# Shaping a minibinder against a SWIM-type domain

The binder covers a patch of short strands and adjoining loops on a SWIM-type domain-containing protein from Actinomadura. This surface mixes hydrophobic side chains, exposed backbone groups and a few charges.

Target sequence: MTKATTSKTANCRRCHALLTNPRHVAERITPHCRRKEREEAAQRAARHEAAVTAAVDAVDTTAFKDPQAAKDKAVQLILDEAIVPTRFPGVYLANSSDGVSTYLTDTVENSCTCPAGTRLGRCNHKVAGAALDLLEDNVLGLAA

Starting sequence of the 68-residue helical minibinder: SYRRELEKLRRSKNPHAREAYKLLKLLYGRMERSGELTEAEIAAEAREAAEYFRQNPPFVAYFRAHFQ

Predicted complex (target, then binder):
Amino acid sequence: MTKATTSKTANCRRCHALLTNPRHVAERITPHCRRKEREEAAQRAARHEAAVTAAVDAVDTTAFKDPQAAKDKAVQLILDEAIVPTRFPGVYLANSSDGVSTYLTDTVENSCTCPAGTRLGRCNHKVAGAALDLLEDNVLGLAA
Amino acid sequence: SYRRELEKLRRSKNPHAREAYKLLKLLYGRMERSGELTEAEIAAEAREAAEYFRQNPPFVAYFRAHFQ
């Protein structure tokens, strides 16, 4: 083994094969393993989107003028991470679309500090929060 | 009390700190009502937040790091 091979080589972080191509060394992965990681990530993303859609579909939106539009917007909020869980059960942080405002959505107290939640008592954030409660229960039931 | 620590955020020239004040006031009130955090625990959290927003202005990054 020569000293020159250790400064310009690496091993694939997945299969441990020796890497000598500069692009592969920089990424620390073979092209084959990179394709498998992308495929696995796409499969996880597809399962996540399906789970989000199913959870949102289970939420009661009959109070909205357009219940399906409320569900579609709630799915979008979750997939865009415009609303995310906190470590407090039923409490979520939501961002306005321009990123300037942050809102608190609380599914236990059934409230949201966004303009619609404050003015109307209902908003897409509360739909998304209810769906995230369902998803959080499923995640806690899986070995994470 | 944690209200004194939050006042540092309300008075801040940093608009992200003032936005944090609005949410933390509601969040800590909610946590105190539920008993999930004691007043002493909330005061420690509020002190950490006040220190963070003196140096690290992005509001979203703070909440994701500390409340997720």

The target's strands present V84, V91, L93, T102, L104 and D106, and a neighboring loop carries R87 and F88. The binder faces them mainly with helices 2 and 4. Every target residue discussed is numbered 81 or higher, so lower numbers belong to the binder.

All structures and outcomes here come from computational prediction and assessment of the interface, not from measurement. Each variant is made from the baseline, the best design up to that point.

## Helix 2 and the binder's tail

The first variant combines E19L and R30Y. Binder E19 only grazes target T102, while R30 lies against D106, V108 and E109 and forms a salt bridge with D106. Predicted affinity following these changes turns out lower. The variant cannot be placed reliably on the target. Losing the salt bridge is a plausible cost, but the two changes cannot be separated.

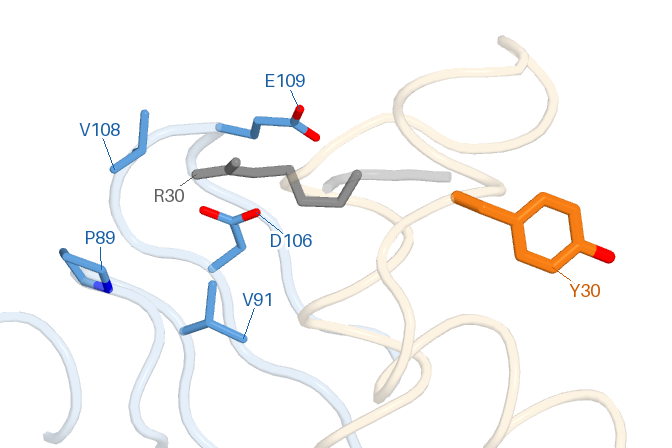
R30Y laid onto the earlier pose, with the old side chain gray, the new one orange, and target residues including D106, V108 and E109 blue. These views use one predicted model apiece and draw its polar contacts as dashes; the description keeps to bonds found in a majority of the models.

E19L is next paired with Q68K. Besides the light contact of E19, this concerns the terminal Q68, which rests on target V84 and hydrogen-bonds to the P85 backbone. With this pair, modelled binding suffers. No dependable arrangement emerges, and either change could be responsible.

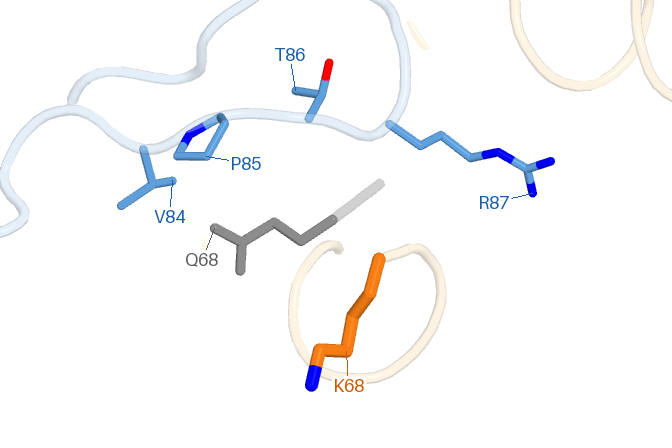
Q68K beside target V84, P85, T86 and R87.

R64K alters a helix 4 arginine that hydrogen-bonds to the backbone of target E81. Note that this change is expected to leave the complex about as strong as before. The lysine finds no lasting partner, and binder F67 loses contact with T86, which suggests that neither lost interaction is essential. The baseline keeps its arginine.

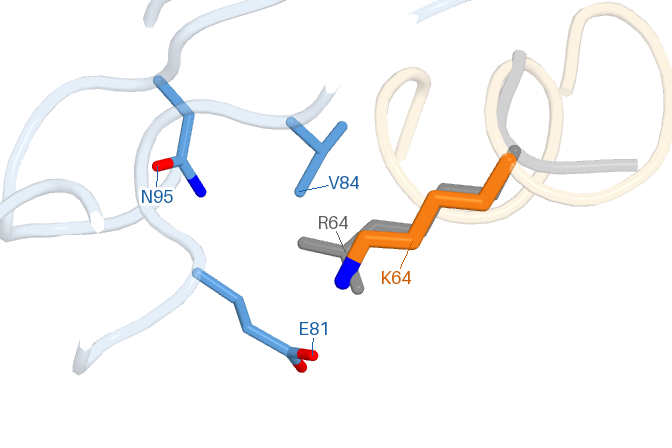
R64K with target E81, V84 and N95.

E19D and L27V shorten two helix 2 side chains, one skimming target T102 and the other leaning on F88. The resulting complex is likely looser than the baseline's. Its geometry is uncertain, though valine's shorter reach and lower helix propensity could both matter.

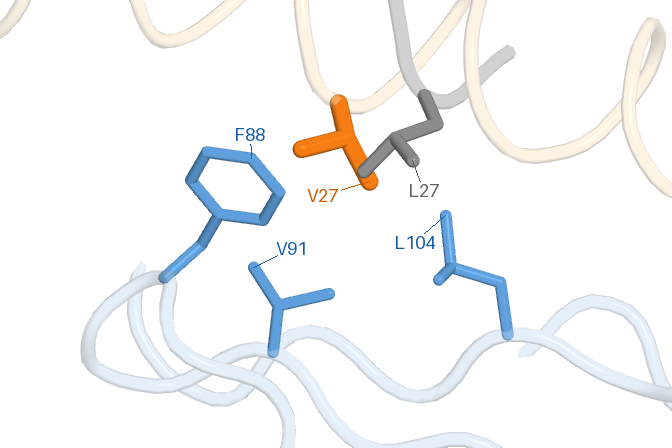
L27V with target F88, V91 and L104.

A17F enlarges a helix 2 alanine that has no consistent contact with the target. Computed affinity after A17F comes out lower. There is no trustworthy placement, so contacts do not explain the result. The ring may crowd the binder's own fold.

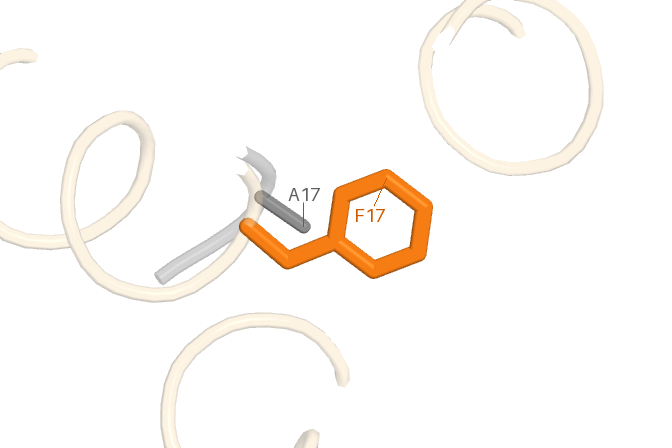
A17F laid onto the earlier pose, with no target residue near enough to draw.

E19P comes together with F67A. E19 is marginal at the interface, whereas F67 sits against target T86 and F88 and shares a backbone-to-backbone hydrogen bond with R87. As for this pair, predicted binding worsens. The binder's position is unresolved. Proline could disrupt helix 2 and alanine removes an aromatic surface, but their shares are unknown.

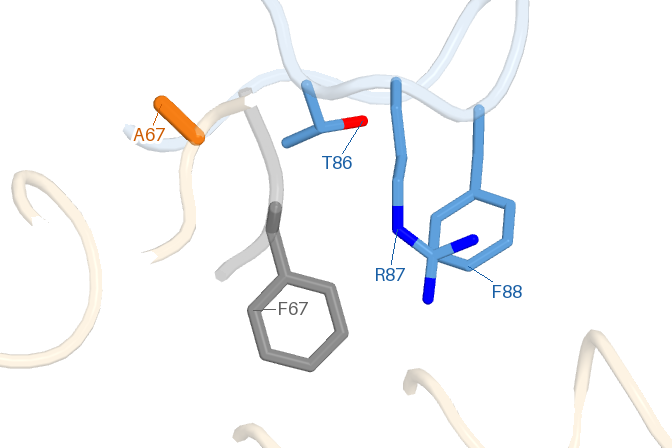
F67A laid onto the earlier pose, beside target T86, R87 and F88.

A20L and Q68A replace an alanine without a steady target partner and the glutamine that meets target V84 and P85. Note that together they are expected to weaken the complex. No clear binding mode results. Added bulk in helix 2, a trimmed tail, or both may be the cause.

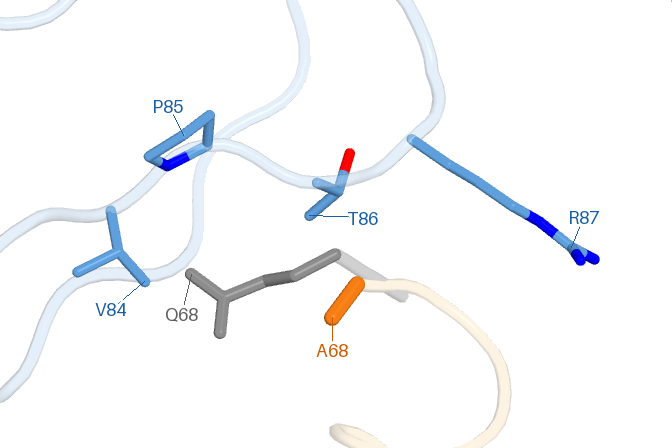
Q68A with target V84, P85, T86 and R87.

## Helix 4 and the loop after helix 2

F59P replaces a helix 4 phenylalanine that lies on target T102. The complex bearing F59P is likely far tighter than the baseline's, and this variant becomes the new baseline.

Proline itself only brushes V100 and T102, and the gains appear along helix 2. Binder E19 now meets S101 and hydrogen-bonds to the T102 backbone, while L26 reaches L104. In exchange, R30 gives up packing against D106 and E109, and L37 leaves F88. Removing the bulky ring may let the binder settle better against the strand, although proline's effect on the backbone could also contribute.

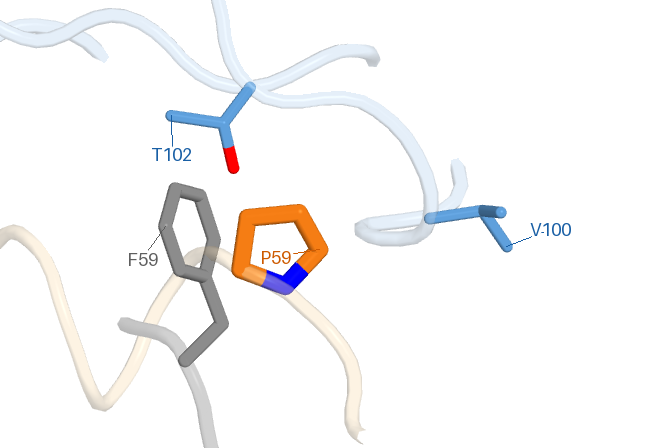
F59P beside target V100 and T102.

E36Y changes a loop glutamate that, in this baseline, forms a salt bridge with target R87. Affinity following E36Y is predicted to be lower. The tyrosine lies against F88 instead, and binder E19 loses its S101 contact. An aromatic contact apparently does not repay the loss of the charge pair.

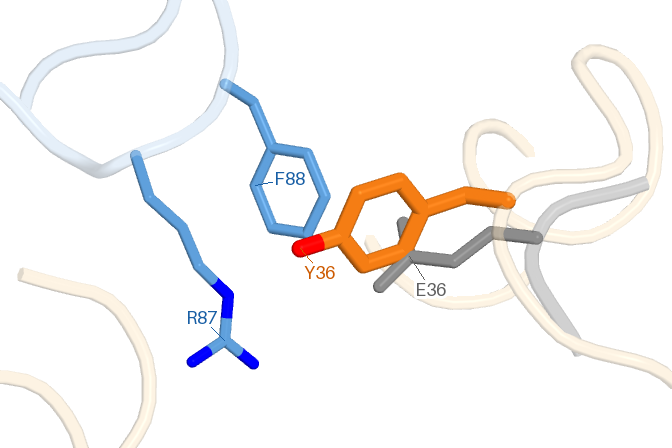
E36Y with target R87 and F88.

## The strand surface around target T102

E19Q and L23Q alter neighbors on helix 2: E19 touches target S101 and bonds to the T102 backbone, and L23 rests on T102. On the matter of these changes, computed binding suffers greatly.

Q19 keeps the glutamate's contacts. Q23 meets Y103 and L104 and hydrogen-bonds to T113 and the T102 backbone, while binder R64 loses both E81 and V84. More hydrogen bonds need not mean a better interface. Burying a polar amide may cost more than it returns, though the lost charge at position 19 could also matter.

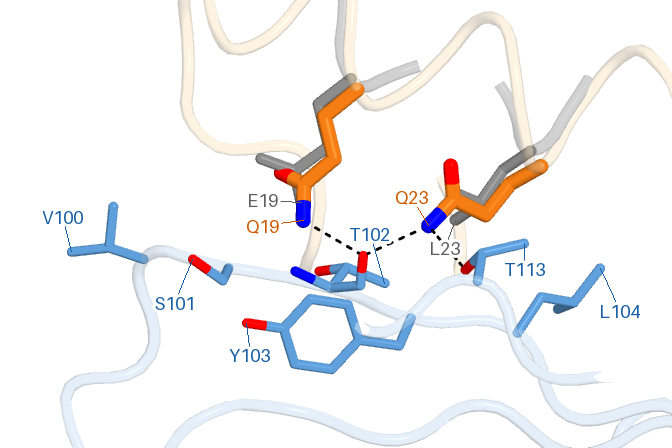
L23Q and E19Q with target S101, T102, Y103, L104 and T113.

H16A and F63V shrink a histidine that skims target V100 and a phenylalanine that covers L93. Note that the pair is expected to weaken the complex. A16 has no stable contact, while V63 still reaches L93. Binder E19 and V60 gain interactions with T102, and L26 with V91, but R64 and Q68 leave V84, and R64 loses its bond to E81. The loosened tail may outweigh those gains, with neither change isolated as the cause.

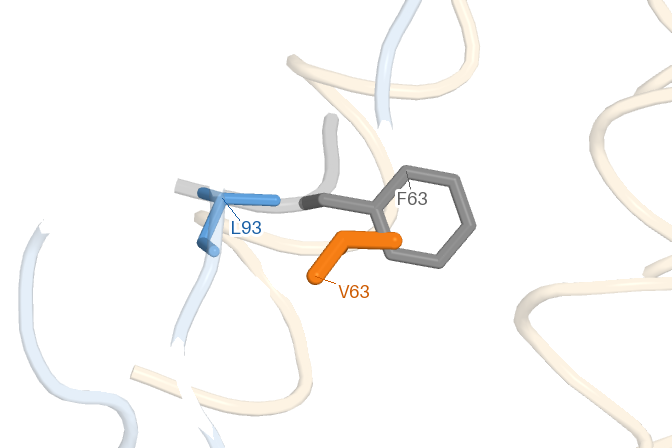
F63V beside target L93.

## Around target R87, F88 and L104

R30I replaces an arginine that lies along target F88 and V91, hydrogen-bonds to the P89 backbone and pairs with D106. The complex with R30I is likely much looser than the baseline's.

Isoleucine contacts F88, V91 and L104, but the binder shifts. R33 takes over the D106 salt bridge and meets V108, and S34 reaches F88, while E19 and L23 lose their hold on S101 and T102. Arginine probably suits this site because its long stem covers hydrophobic surface while its charged tip fixes the helix's position.

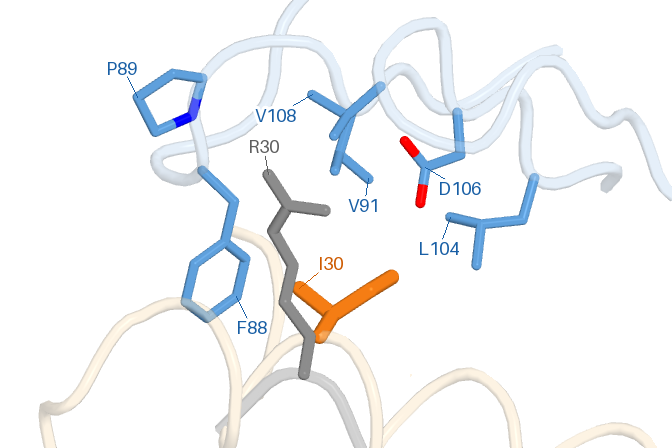
R30I among target F88, P89, V91, L104 and D106.

H66D changes a helix 4 histidine whose backbone hydrogen-bonds to target R87. Modelled affinity following H66D turns out far lower. The aspartate has no persistent partner, and the binder moves. Y62 and F67 make new contacts with R87, but the E36 salt bridge to it disappears, as do the E19 contact with S101 and the R64 bond to E81. An acid placed near an arginine need not pair with it, and here it may instead disturb the end of the helix.

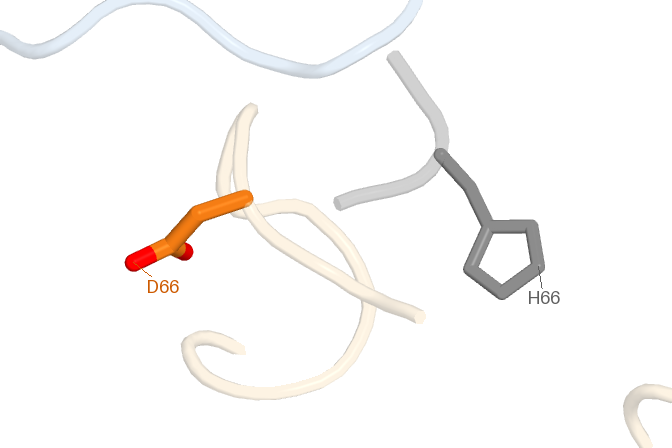
H66D with the old binder laid onto the new pose and no target residue close enough to draw.

L27D puts an acid in place of the leucine that nestles against target F88 and L104. With L27D, predicted binding deteriorates sharply. No reliable placement is found, probably because a charge is costly to bury against these hydrophobic side chains.

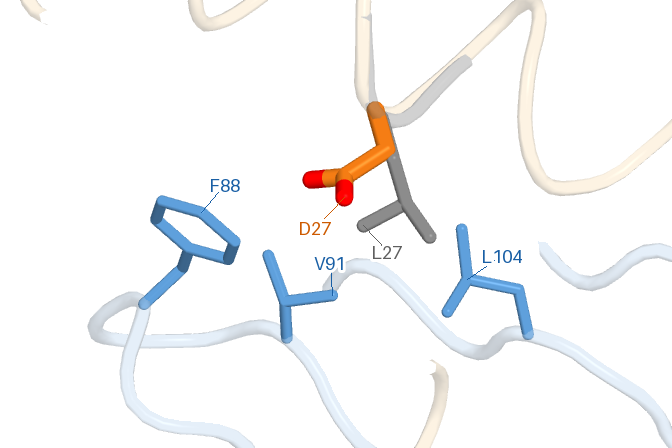
L27D laid onto the earlier pose, with target F88, V91 and L104.

L23R replaces the leucine resting on target T102. Note that it is expected to weaken the complex greatly. The prediction settles on no convincing arrangement. Taken with the variant containing L23Q, this suggests that the site prefers a compact nonpolar side chain.

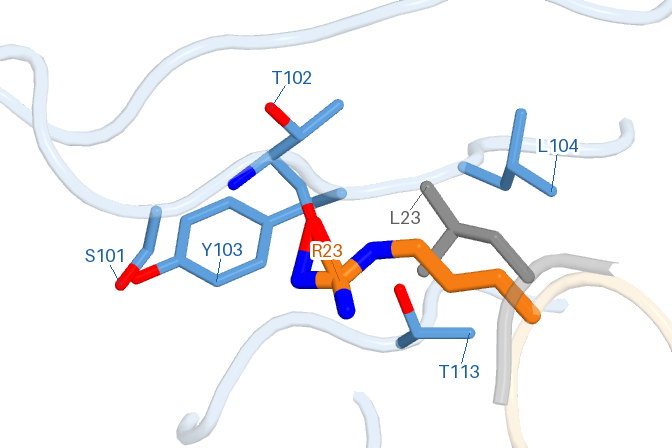
L23R with target S101, T102, Y103, L104 and T113.

L27V and F67A now appear together. Both original residues touch target F88, with L27 also meeting L104 and F67 bonding to R87 through the backbone. The complex bearing both changes is likely looser than the baseline's. V27 keeps only F88, A67 touches T86, and the binder shifts so that E45 replaces E36 as the partner of R87. Reduced hydrophobic cover around F88 is a reasonable explanation for the pair.

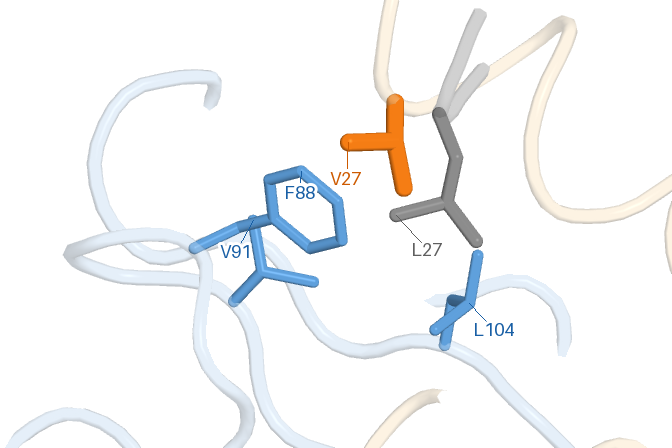
L27V beside target F88, V91 and L104.

## The surface around target V84

Q68D changes the terminal glutamine, which in this baseline leans on target V84. Affinity after Q68D is computed to be far lower. Aspartate makes only glancing contact with P85, T86 and R87, and binder R64 also loses V84. A short, charged side chain seems poorly suited to covering this valine.

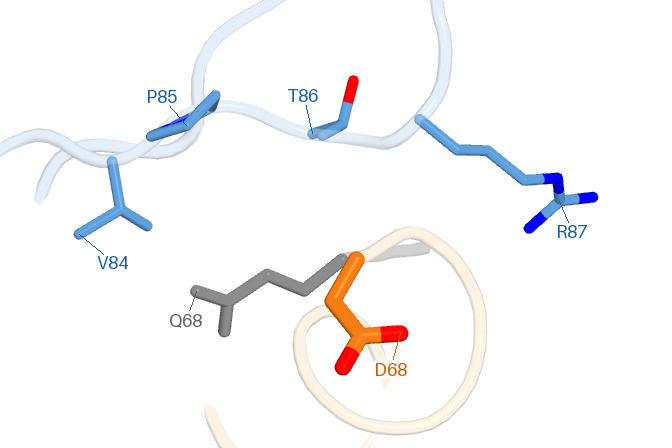
Q68D near target V84, P85, T86 and R87.

Q68Y swaps the same glutamine on V84 for an aromatic residue. In this case, predicted binding suffers severely. Tyrosine keeps the V84 contact, yet R64 again loses its own. Glutamine may therefore help by letting both binder residues share this surface.

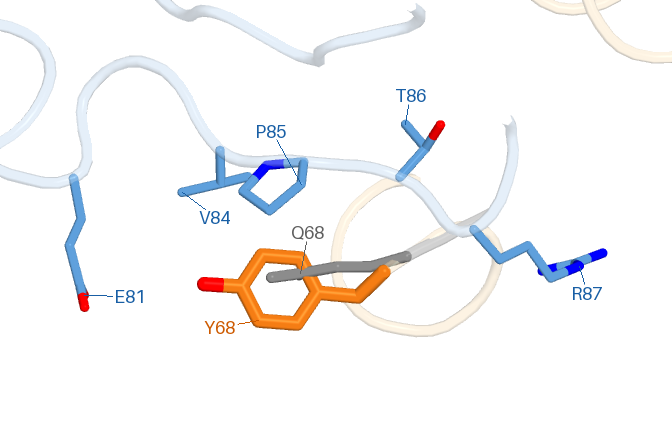
Q68Y with target E81, V84, P85, T86 and R87.

H16R and V60W alter two lightly engaged residues: H16 grazes target V100, and V60 just reaches N95 and T102. Note that these changes are expected to strengthen the complex, and both are carried forward.

R16 remains at the fringe of V100. W60 spreads across V84, L93, A94, N95 and T102, and its backbone hydrogen-bonds to T102. Binder Q68 regains its bond to the P85 backbone, while R64 loses its bond to E81. The large ring plausibly fills space that valine leaves empty, although no variant separates its effect from that of H16R.

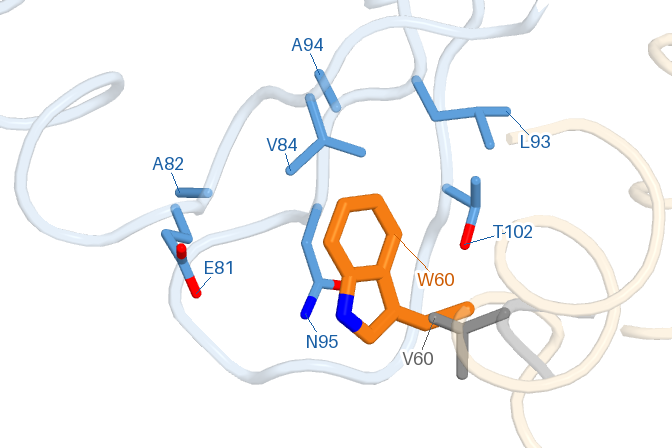
V60W among target V84, L93, A94, N95 and T102.

## The whole interface

The best design carries H16R, F59P and V60W. Its interface is modelled with confidence, and it is predicted to bind far better than the starting design.

Final sequence: SYRRELEKLRRSKNPRAREAYKLLKLLYGRMERSGELTEAEIAAEAREAAEYFRQNPPPWAYFRAHFQ

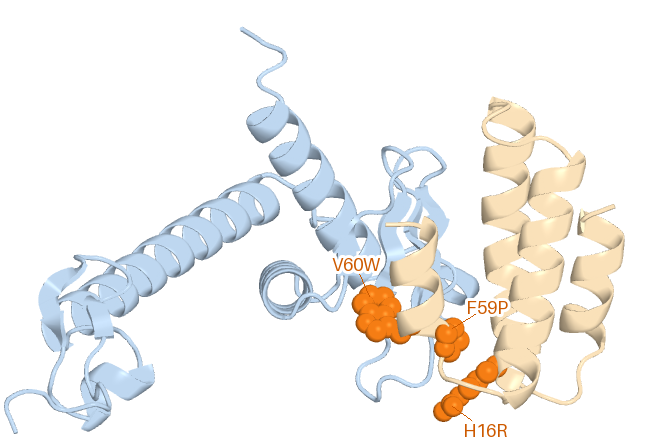
The final complex, with the target pale blue, the binder pale orange and the side chains that differ from the start as orange spheres.

On helix 2, the predictions favor a nonpolar face, with L23 on target T102, L26 and L27 on L104, and L27 and M31 on F88. On helix 4, they favor proline over phenylalanine at 59, and aromatic residues at 60, 63 and 67 to cover V84, L93 and F88, though the evidence for those rings comes from paired changes.

Around this core, the favored polar contacts join E19 to the T102 backbone, R30 to D106, and E36 and the backbones of H66 and F67 to R87. Glutamine is preferred at 68, beside V84 and P85, whereas the bond from R64 to E81 looks dispensable. The predictions argue against charge at 23 or 27, a bulky ring at 17, aspartate at 66, aspartate or tyrosine at 68, and trading the salt bridges at 30 or 36 for hydrophobic contact.